The target is the cysteine-rich VLP domain-containing protein from Lachnospiraceae, and the binder is an antibody Fv made of a VH and a VL chain.

Target sequence: MPRTEKQGGRICRRCLLYEMAESAEYQNVYAYIEGLDDEIRAPKALYEKRLSCCKSCGMLLSGMCRACGCFVELRAAIAANRCPYEKWQR

Starting antibody, each chain numbered sequentially from its first residue: VH: QVQLVQSGAEVKKPGASVKLSCKASGYTFTFYFMHWVRQAPGQSLEWLGWISPFAGVAQYSQKFQDRVTITRDTSARTSYMELSSLRSGDTAVYFCARGYNFIDGSPLDYWGKGTLVTVSS VL: DIQMTQSPDSLAVSLGERATINCKSSQSLLPYGSGYNSLAWYQQKPGQPPKVLIYWASKRASGVPDRFSASGSGTDFTLTISSLQAADVAVYYCHQSLLQPWTFGQGTKVEIK

Predicted starting complex, target first:
Amino acid sequence: MPRTEKQGGRICRRCLLYEMAESAEYQNVYAYIEGLDDEIRAPKALYEKRLSCCKSCGMLLSGMCRACGCFVELRAAIAANRCPYEKWQR
Amino acid sequence: QVQLVQSGAEVKKPGASVKLSCKASGYTFTFYFMHWVRQAPGQSLEWLGWISPFAGVAQYSQKFQDRVTITRDTSARTSYMELSSLRSGDTAVYFCARGYNFIDGSPLDYWGKGTLVTVSS
Amino acid sequence: DIQMTQSPDSLAVSLGERATINCKSSQSLLPYGSGYNSLAWYQQKPGQPPKVLIYWASKRASGVPDRFSASGSGTDFTLTISSLQAADVAVYYCHQSLLQPWTFGQGTKVEIK
Repeated sequence: MPRTEKQGGRICRRCLLYEMAESAEYQNVYAYIEGLDDEIRAPKALYEKRLSCCKSCGMLLSGMCRACGCFVELRAAIAANRCPYEKWQR
Repeated sequence: QVQLVQSGAEVKKPGASVKLSCKASGYTFTFYFMHWVRQAPGQSLEWLGWISPFAGVAQYSQKFQDRVTITRDTSARTSYMELSSLRSGDTAVYFCARGYNFIDGSPLDYWGKGTLVTVSS
Repeated sequence: DIQMTQSPDSLAVSLGERATINCKSSQSLLPYGSGYNSLAWYQQKPGQPPKVLIYWASKRASGVPDRFSASGSGTDFTLTISSLQAADVAVYYCHQSLLQPWTFGQGTKVEIK
């Protein structure tokens, strides 16, 4: 089902990629996250904490961090990653 | 199979610009970063910058920031690197390489064969 | 910038013997003291692009033979070829990806004695 959140022109400054679920990029990113080994994957609580930080960050644009150029859901899902703007330490 | 196919050798005069291309195949172009790295004859490798093909966001080595531009065309699955105001010290083999920037510390796992750029008067 | 210094600059080793290459960074490559060391090793043969051997300081890349191993953390890193073969004649580079600009060591040339 398409999400009802505003998605006009693929620009949403407060959207995570999950919230833009009808985009083709969502399926590829989600499949990649689901395929991560448990030893690499961030624990759920850490993942959610990181995404909360990214959702309020000025660098977020349509699910992407403009500082690292990556989907924030991908970066946040990897336990060893760090935020290039230090919005989250761990 | 992952392949990075680079454009052919270039001979340029000082002061000119060069624009090199790197066409990717065998993987989802928008999920991986493209890095550009050069190697002068007999020297070590020197990182120039990277681009995220999905976002079109690029970052550059400070040494080259005023002269290098990295771009991409997602429909052509191609990254471009342009270096302006060429000088003899820019003579090098220029490589493109794929990176997993979404995982800190990950390597440049696939490289193009390189493009020789020769700058001579 | 993070400086990467390799030793030795060149190394001659008999077939079947051990080759050891050292790399030192000007600052720690282990972010927060608990992540992955942002250190990789590349092999480059004449006329070819580099090929990744090791990343995260000690993890062998796919398809890299078991005779290649690496260790180290923080600022001091080592690549070891346990039994040198003719195919291993190349220049080896360490590489940091912690802070931009990403930098390489000056290279170590490995030859058969």

Every structure and every statement about binding here was computed; nothing was measured in a laboratory.

With F54Y in VH, binding was predicted to improve. Residue 54 sits in CDR-H2, where the original Phe54 packed against Glu25, Met64 and Phe71 of the target. Tyr54 kept all three contacts. It also kept the aromatic ring and added a polar hydroxyl, which may suit a patch that mixes nonpolar residues with a charged one, though the unchanged contacts do not prove it. F54Y was carried forward, and the edited antibody became the best design so far.

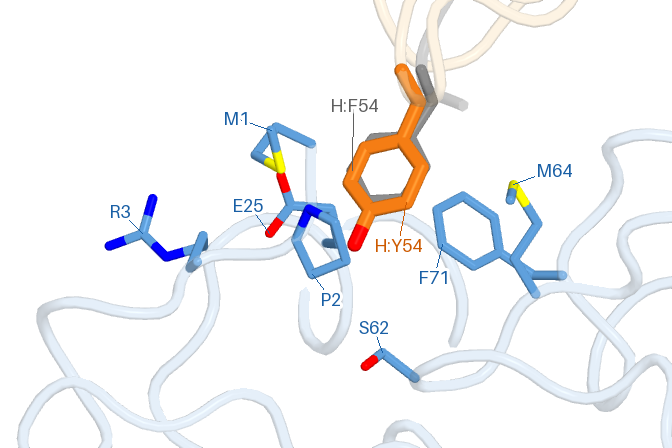
VH F54Y in close-up, with the old side chain in gray, the new one in orange and target residues, including Glu25, Met64 and Phe71, in blue. Each close-up shows one of several predicted models, with close polar atoms joined by dashes; the description keeps to bonds found in a majority of the models.

Y32R/L98F in VL, when placed in the best design so far, was predicted to shift binding unfavorably. Tyr32, in CDR-L1, had packed on the target's Arg82. Arg32 instead formed a backbone hydrogen bond to Arg82 and a salt bridge with the target's Glu86. Leu98, in CDR-L3, had made a backbone hydrogen bond to Arg82, and Phe98 made no lasting contact. Placing a positive charge beside Arg82 may have cost more than the new salt bridge returned, but the two edits came together and their effects cannot be separated. Neither was kept.

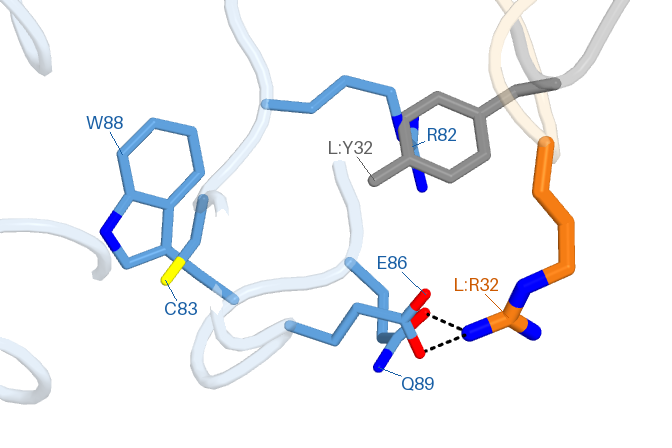
VL Y32R in close-up, with target residues including Arg82 and Glu86.

When introduced into this binder, VH N101S was predicted to impair binding severely. Asn101 lies in CDR-H3, where its backbone hydrogen-bonded to the target's Arg75. With Ser101, the model could no longer place this part of the interface with confidence. Serine has a backbone too, so the lost bond does not by itself explain the result. The smaller side chain may have supported the loop less well, but the contacts leave that open. Asn101 stayed.

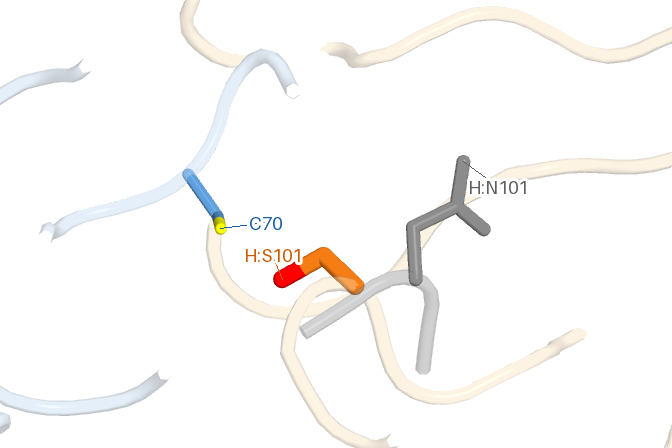
VH N101S in close-up, with target residue Cys70.

With D104R in VH, binding was predicted to weaken by a large margin. Asp104, also in CDR-H3, made a salt bridge with the target's Arg75, packed on Asn81 and was bonded to it through the backbone, and used its side chain to hydrogen-bond to the backbone of Arg82. None of this was reliably modelled with Arg104. The likely reason is charge: the edit put a positive side chain where a negative one had faced a target arginine. The best design so far kept Asp104.

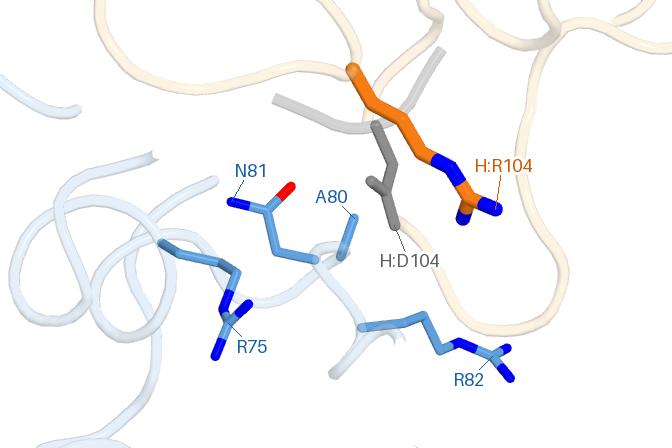
VH D104R in close-up, with target residues Arg75, Ala80, Asn81 and Arg82.

Y32N in VL, when placed in the best design so far, was predicted to leave binding about where it was. This edit returned to the CDR-L1 position whose tyrosine packed on the target's Arg82. Asn32, smaller and without a ring, made only a slight contact with the same arginine. The inference is that the tyrosine's packing there contributed little to the predicted binding. With no gain to bank, the edit was not carried forward.

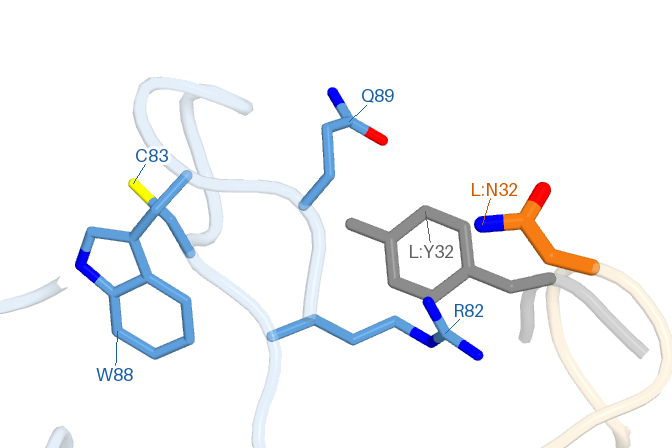
VL Y32N in close-up, with target residues including Arg82 and Trp88.

When introduced into this binder, S52Y in VH together with Y36F in VL was predicted to impair binding severely. Ser52, in CDR-H2, used its side chain to hydrogen-bond to the backbone of the target's Gly69. Tyr36, in CDR-L1, packed on the target's Ala80. Neither replacement was given a dependable position at the interface. Tyrosine is far bulkier than serine and may not have fitted against Gly69, whereas Y36F removed only a hydroxyl. Still, this candidate tested the two edits only as a pair, so neither can be blamed alone. Both were dropped.

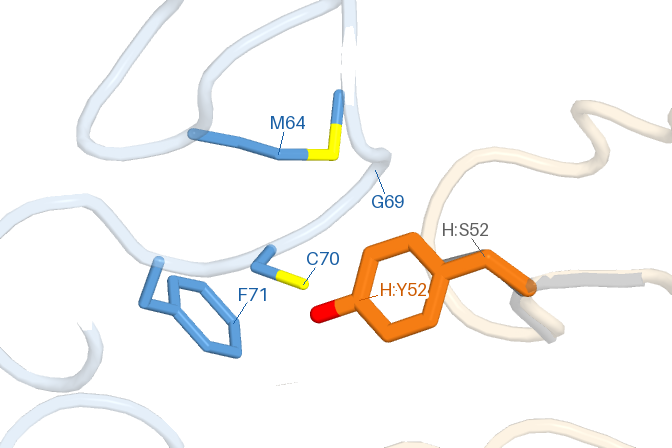
VH S52Y laid onto the earlier design's pose, with target residues including Gly69 and Cys70.

With F102D in VH, binding was predicted to weaken greatly. Phe102, in CDR-H3, packed on Tyr32, Cys70 and Leu74 of the target while its backbone hydrogen-bonded to Asn81. Asp102 had no trustworthy placement. A small, negatively charged side chain is a poor substitute for a large nonpolar ring in such surroundings, which probably accounts for the result. Phe102 was retained.

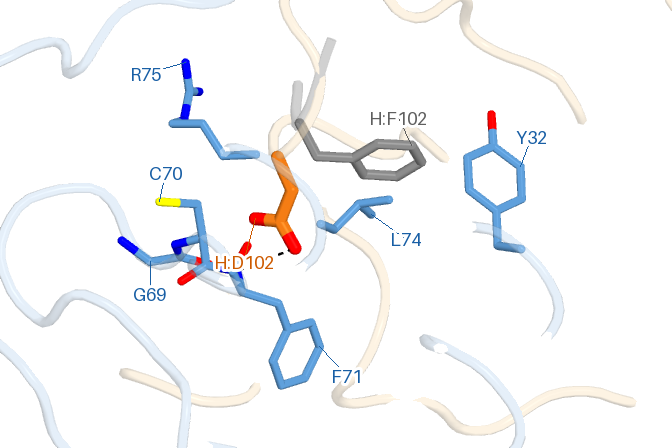
VH F102D in close-up, with target residues including Tyr32, Cys70 and Leu74.

L98V in VL, when placed in the best design so far, was predicted to leave binding essentially unchanged. The backbone hydrogen bond from Leu98 to the target's Arg82 was no longer seen with Val98, which touched nothing consistently. Valine is slightly smaller than leucine but just as nonpolar. Since losing the bond carried no predicted penalty, it was probably not doing much. The edit was left out.

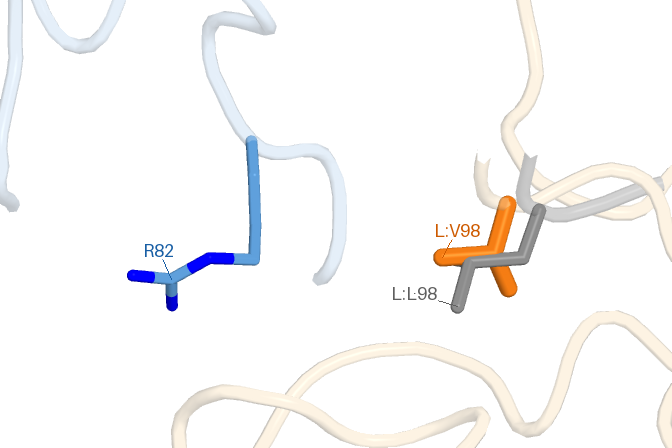
VL L98V in close-up, with target residue Arg82.

When introduced into this binder, F33Y in VH was predicted to impair binding. Phe33, in CDR-H1, packed on Gly69 and Cys70 of the target. Tyr33 kept that packing, and its side chain added hydrogen bonds to the backbone of both residues. Elsewhere, Thr30 of VH gained a hydrogen bond to the target's Glu25. More contacts therefore came with weaker predicted binding. The antibody also settled into a shifted pose, perhaps because the extra hydroxyl needed room. Phe33 remained in place.

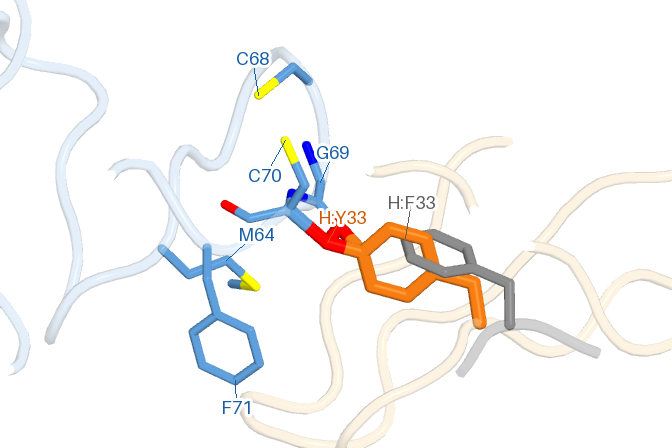
VH F33Y in close-up, with target residues including Gly69 and Cys70.

With P31Q in VL, binding was predicted to weaken. Pro31, in CDR-L1, made a slight contact with the target's Arg82. Gln31 made an equally slight one with Ala80, and the neighboring Ser34 of VL now packed on Ala80 as well. Glutamine is polar where proline is not, which may suit this edge of the interface less well, but such small changes in contact do not really explain the result. The proline was kept.

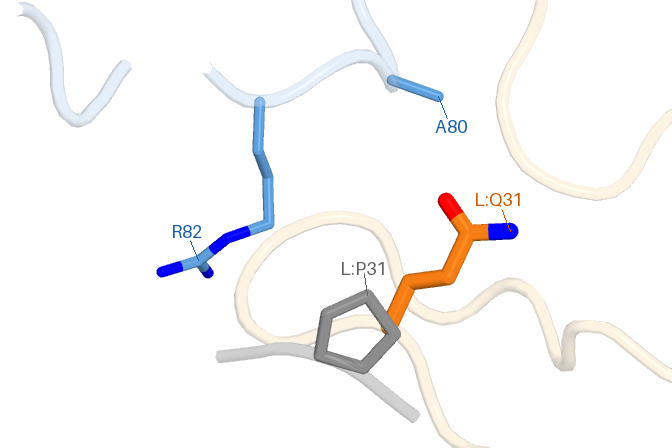
VL P31Q in close-up, with target residues Ala80 and Arg82.

D104N in VH, when placed in the best design so far, was predicted to shift binding strongly in the unfavorable direction. This was a finer test of Asp104 than arginine had been, because asparagine is nearly the same size as aspartate and stays polar but carries no charge. Even so, the contacts with Arg75, Asn81 and Arg82 of the target were not confidently recovered. That points to the negative charge itself, opposite Arg75, as the feature that mattered. Asp104 stayed.

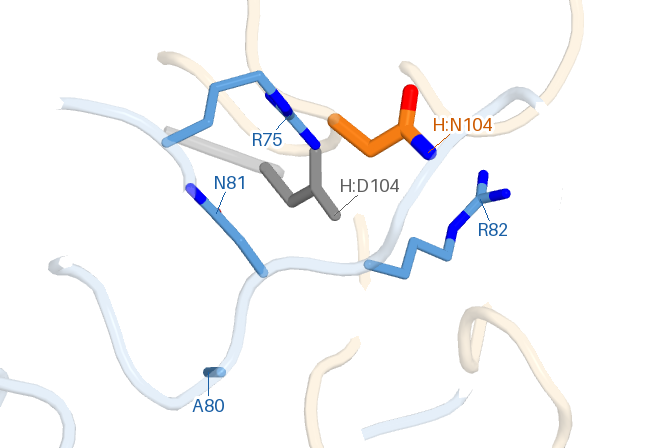
VH D104N laid onto the earlier design's pose, with target residues Arg75, Ala80, Asn81 and Arg82.

When introduced into this binder, A58T in VH together with Q100H in VL was predicted to improve binding. Residue 58 is in CDR-H2 and residue 100 in CDR-L3, and neither touched the target steadily before or after the change. The differences lay nearby: Val57 of VH gained packing on the target's Arg66, while Ala55 of VH lost its contact with Met64. Any benefit was presumably indirect, and the contacts do not show how it arose or which edit supplied it. Both were carried forward, giving a new best design so far.

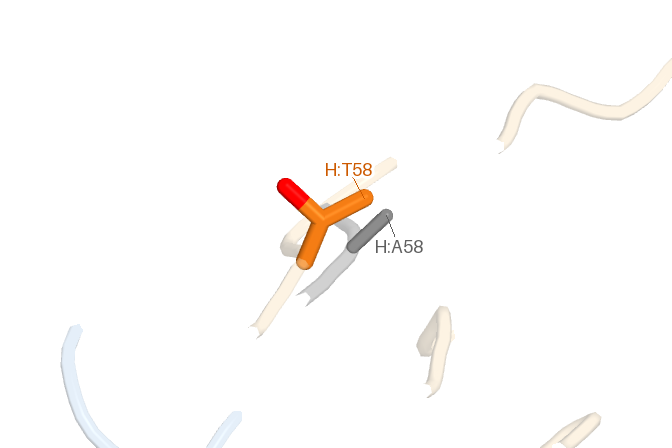
VH A58T in close-up, where no target residue lies close enough to be drawn.

With L98P in VL, binding was predicted to weaken sharply. Leu98 by now made only a slight contact with the target's Arg82, and Pro98 made a similarly slight one with Pro84. The larger changes were at a distance. The pose shifted, Phe31 of VH lost its packing on Val29, Tyr32 and Leu74 of the target, and Tyr100 of VH picked up packing on Tyr32. Valine had been tolerated here, so the leucine side chain was probably not the issue; proline's restricted backbone may have disturbed the loop. Leu98 was kept.

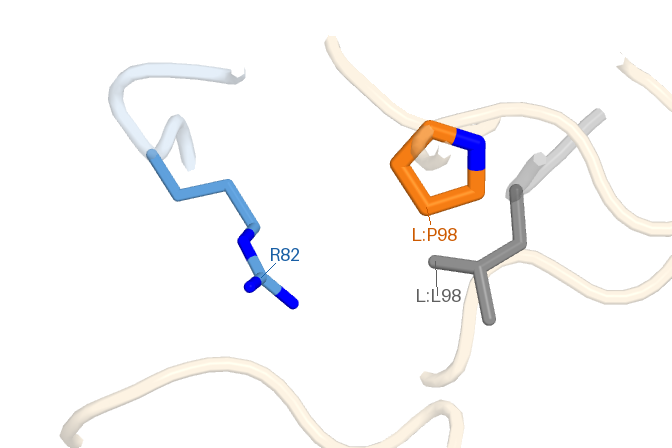
VL L98P in close-up, with target residue Arg82.

S34E in VL, when placed in the best design so far, was predicted to shift binding unfavorably. Ser34, in CDR-L1, was in slight contact with the target's Ala80. Glu34 reached Arg90 instead, packing on it and forming a salt bridge. Opposite charges should attract, so the contacts do not explain the predicted loss. The lesson is that a new salt bridge in a model is no guarantee of a better predicted binder. Serine stayed.

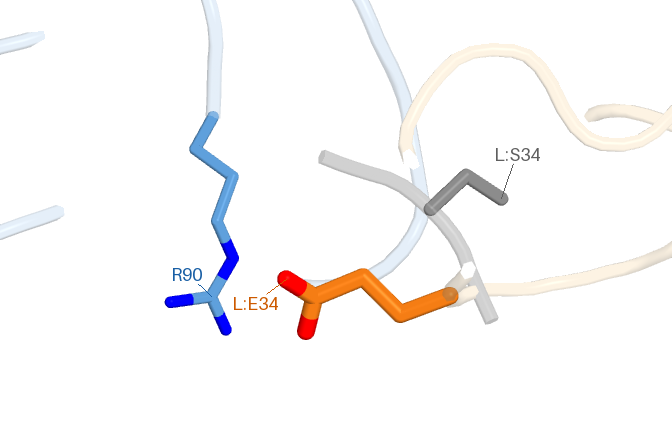
VL S34E with the old binder laid onto the new pose, and target residue Arg90.

When introduced into this binder, F102L in VH was predicted to impair binding severely. Unlike aspartate, leucine is nonpolar, and Leu102 kept the packing on Tyr32, Cys70 and Leu74 and the backbone hydrogen bond to Asn81. It even added packing on Arg75 and Ile78 of the target. However, Phe31 of VH lost its packing on Val29 and Leu74. Since neither replacement at this position carried a ring, the aromatic group itself may be what this site needs. Phe102 was kept again.

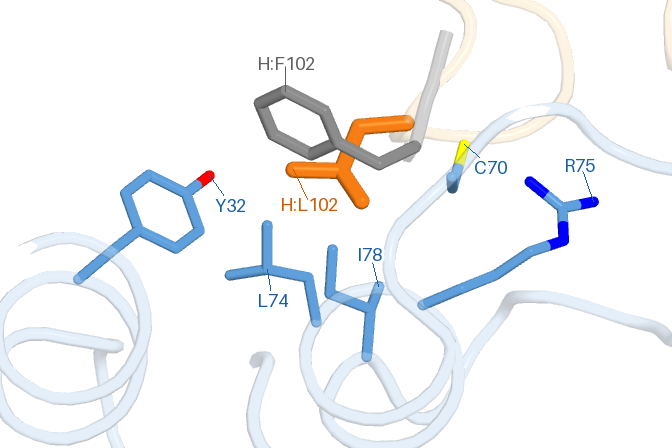
VH F102L in close-up, with target residues Tyr32, Cys70, Leu74, Arg75 and Ile78.

With D104G in VH, binding was predicted to weaken greatly. Glycine has no side chain beyond a hydrogen, so it could offer neither the salt bridge to the target's Arg75 nor the side-chain hydrogen bond to the backbone of Arg82. The remaining contacts at this position were not confidently modelled either. Arginine, asparagine and glycine differ widely in size, but all lack a negative charge, which is the simplest shared explanation. Asp104 remained.

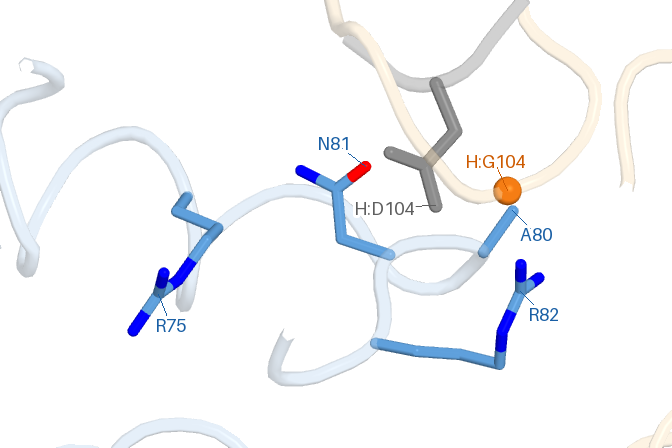
VH D104G in close-up, with target residues Arg75, Ala80, Asn81 and Arg82.

F33N in VH, when placed in the best design so far, was predicted to shift binding unfavorably. The packing of Phe33 on Gly69 and Cys70 of the target gave way to a side-chain hydrogen bond from Asn33 to the backbone of Cys68. Nearby in VH, Asn101 gained a side-chain hydrogen bond to the backbone of Gly69 and packing on Cys70, and Phe102 gained packing on Ile78. These additions did not make up the difference. As with tyrosine, more polarity at position 33 brought weaker predicted binding, so this spot seems to favor a purely nonpolar ring. Phe33 was kept.

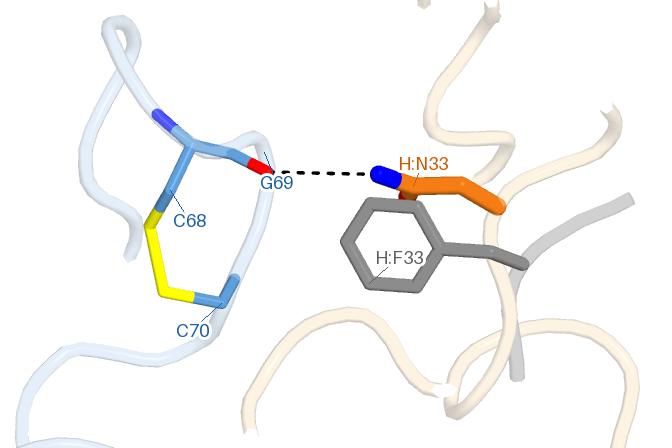
VH F33N in close-up, with target residues Cys68, Gly69 and Cys70.

When introduced into this binder, A55L in VH was predicted to improve binding by a large margin. Ala55, in CDR-H2, had only brushed against the target's Met64. Leu55 packed on Lys6, Leu61 and Met64, and its backbone hydrogen-bonded to the backbone of Glu5. The surroundings joined in: Tyr54 of VH gained packing on Lys6 and Ser62, and the side chain of framework residue Arg72 in VH hydrogen-bonded to the backbone of Glu5. The likely reason is size, with a larger nonpolar side chain covering target surface that alanine could not reach. The edit was carried forward.

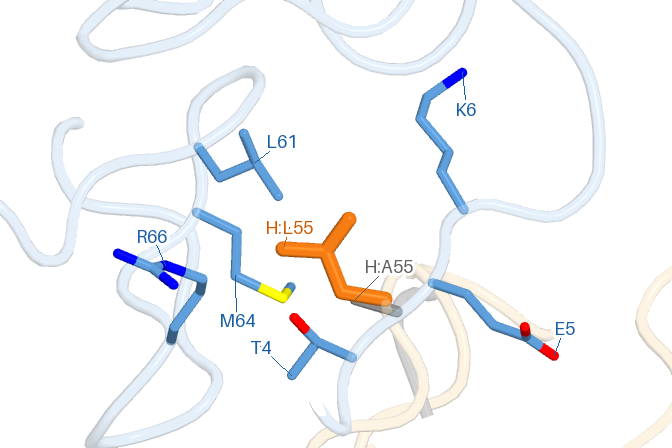
VH A55L in close-up, with target residues including Glu5, Lys6, Leu61 and Met64.

That candidate was the overall best. It combined F54Y, A55L and A58T in VH with Q100H in VL, and its predicted binding was far better than that of the starting antibody.

Final antibody: VH: QVQLVQSGAEVKKPGASVKLSCKASGYTFTFYFMHWVRQAPGQSLEWLGWISPYLGVTQYSQKFQDRVTITRDTSARTSYMELSSLRSGDTAVYFCARGYNFIDGSPLDYWGKGTLVTVSS VL: DIQMTQSPDSLAVSLGERATINCKSSQSLLPYGSGYNSLAWYQQKPGQPPKVLIYWASKRASGVPDRFSASGSGTDFTLTISSLQAADVAVYYCHQSLLHPWTFGQGTKVEIK

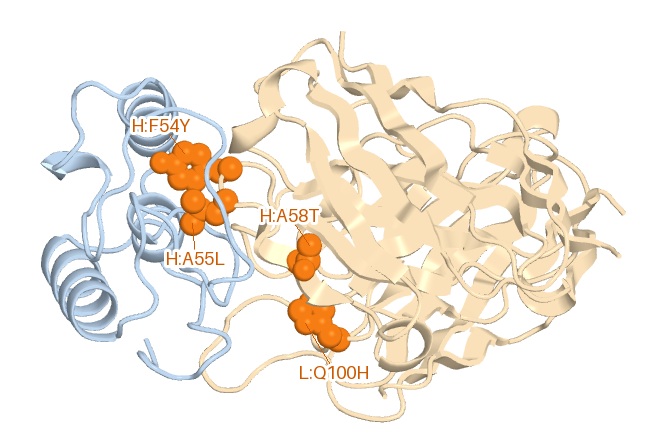
The whole final complex, with the target in pale blue, the binder in pale orange and the side chains that differ from the start as orange spheres.

Taken together, the predictions favor a binder that meets this target mainly through VH. In CDR-H3, position 104 should carry aspartate, whose negative charge pairs with the target's Arg75; all three uncharged or positive replacements were predicted to be much worse. Position 102 should hold phenylalanine among Tyr32, Cys70 and Leu74, since neither a charged side chain nor a nonaromatic one served. Asparagine is the safer choice at 101, although the reason is unclear.

In CDR-H1, position 33 favors phenylalanine against Gly69 and Cys70, and extra polarity there is best avoided even when it brings hydrogen bonds. In CDR-H2, position 54 favors tyrosine over phenylalanine, and position 55 favors leucine, which fills space near Lys6, Leu61 and Met64. A small serine at 52 is a sensible default beside Gly69, but its bulky replacement was tested only alongside a VL edit. Threonine at VH 58 and histidine at VL 100 are supported only as a pair.

The VL positions tested generally offered less to gain. Position 32 tolerated asparagine and position 98 tolerated valine, but proline at 98 should be avoided. Proline at 31 and serine at 34 were each predicted to be better than the single replacement tried. The broader lesson is to fill nonpolar gaps, protect the charge facing Arg75, and not to judge an edit by its number of new contacts alone.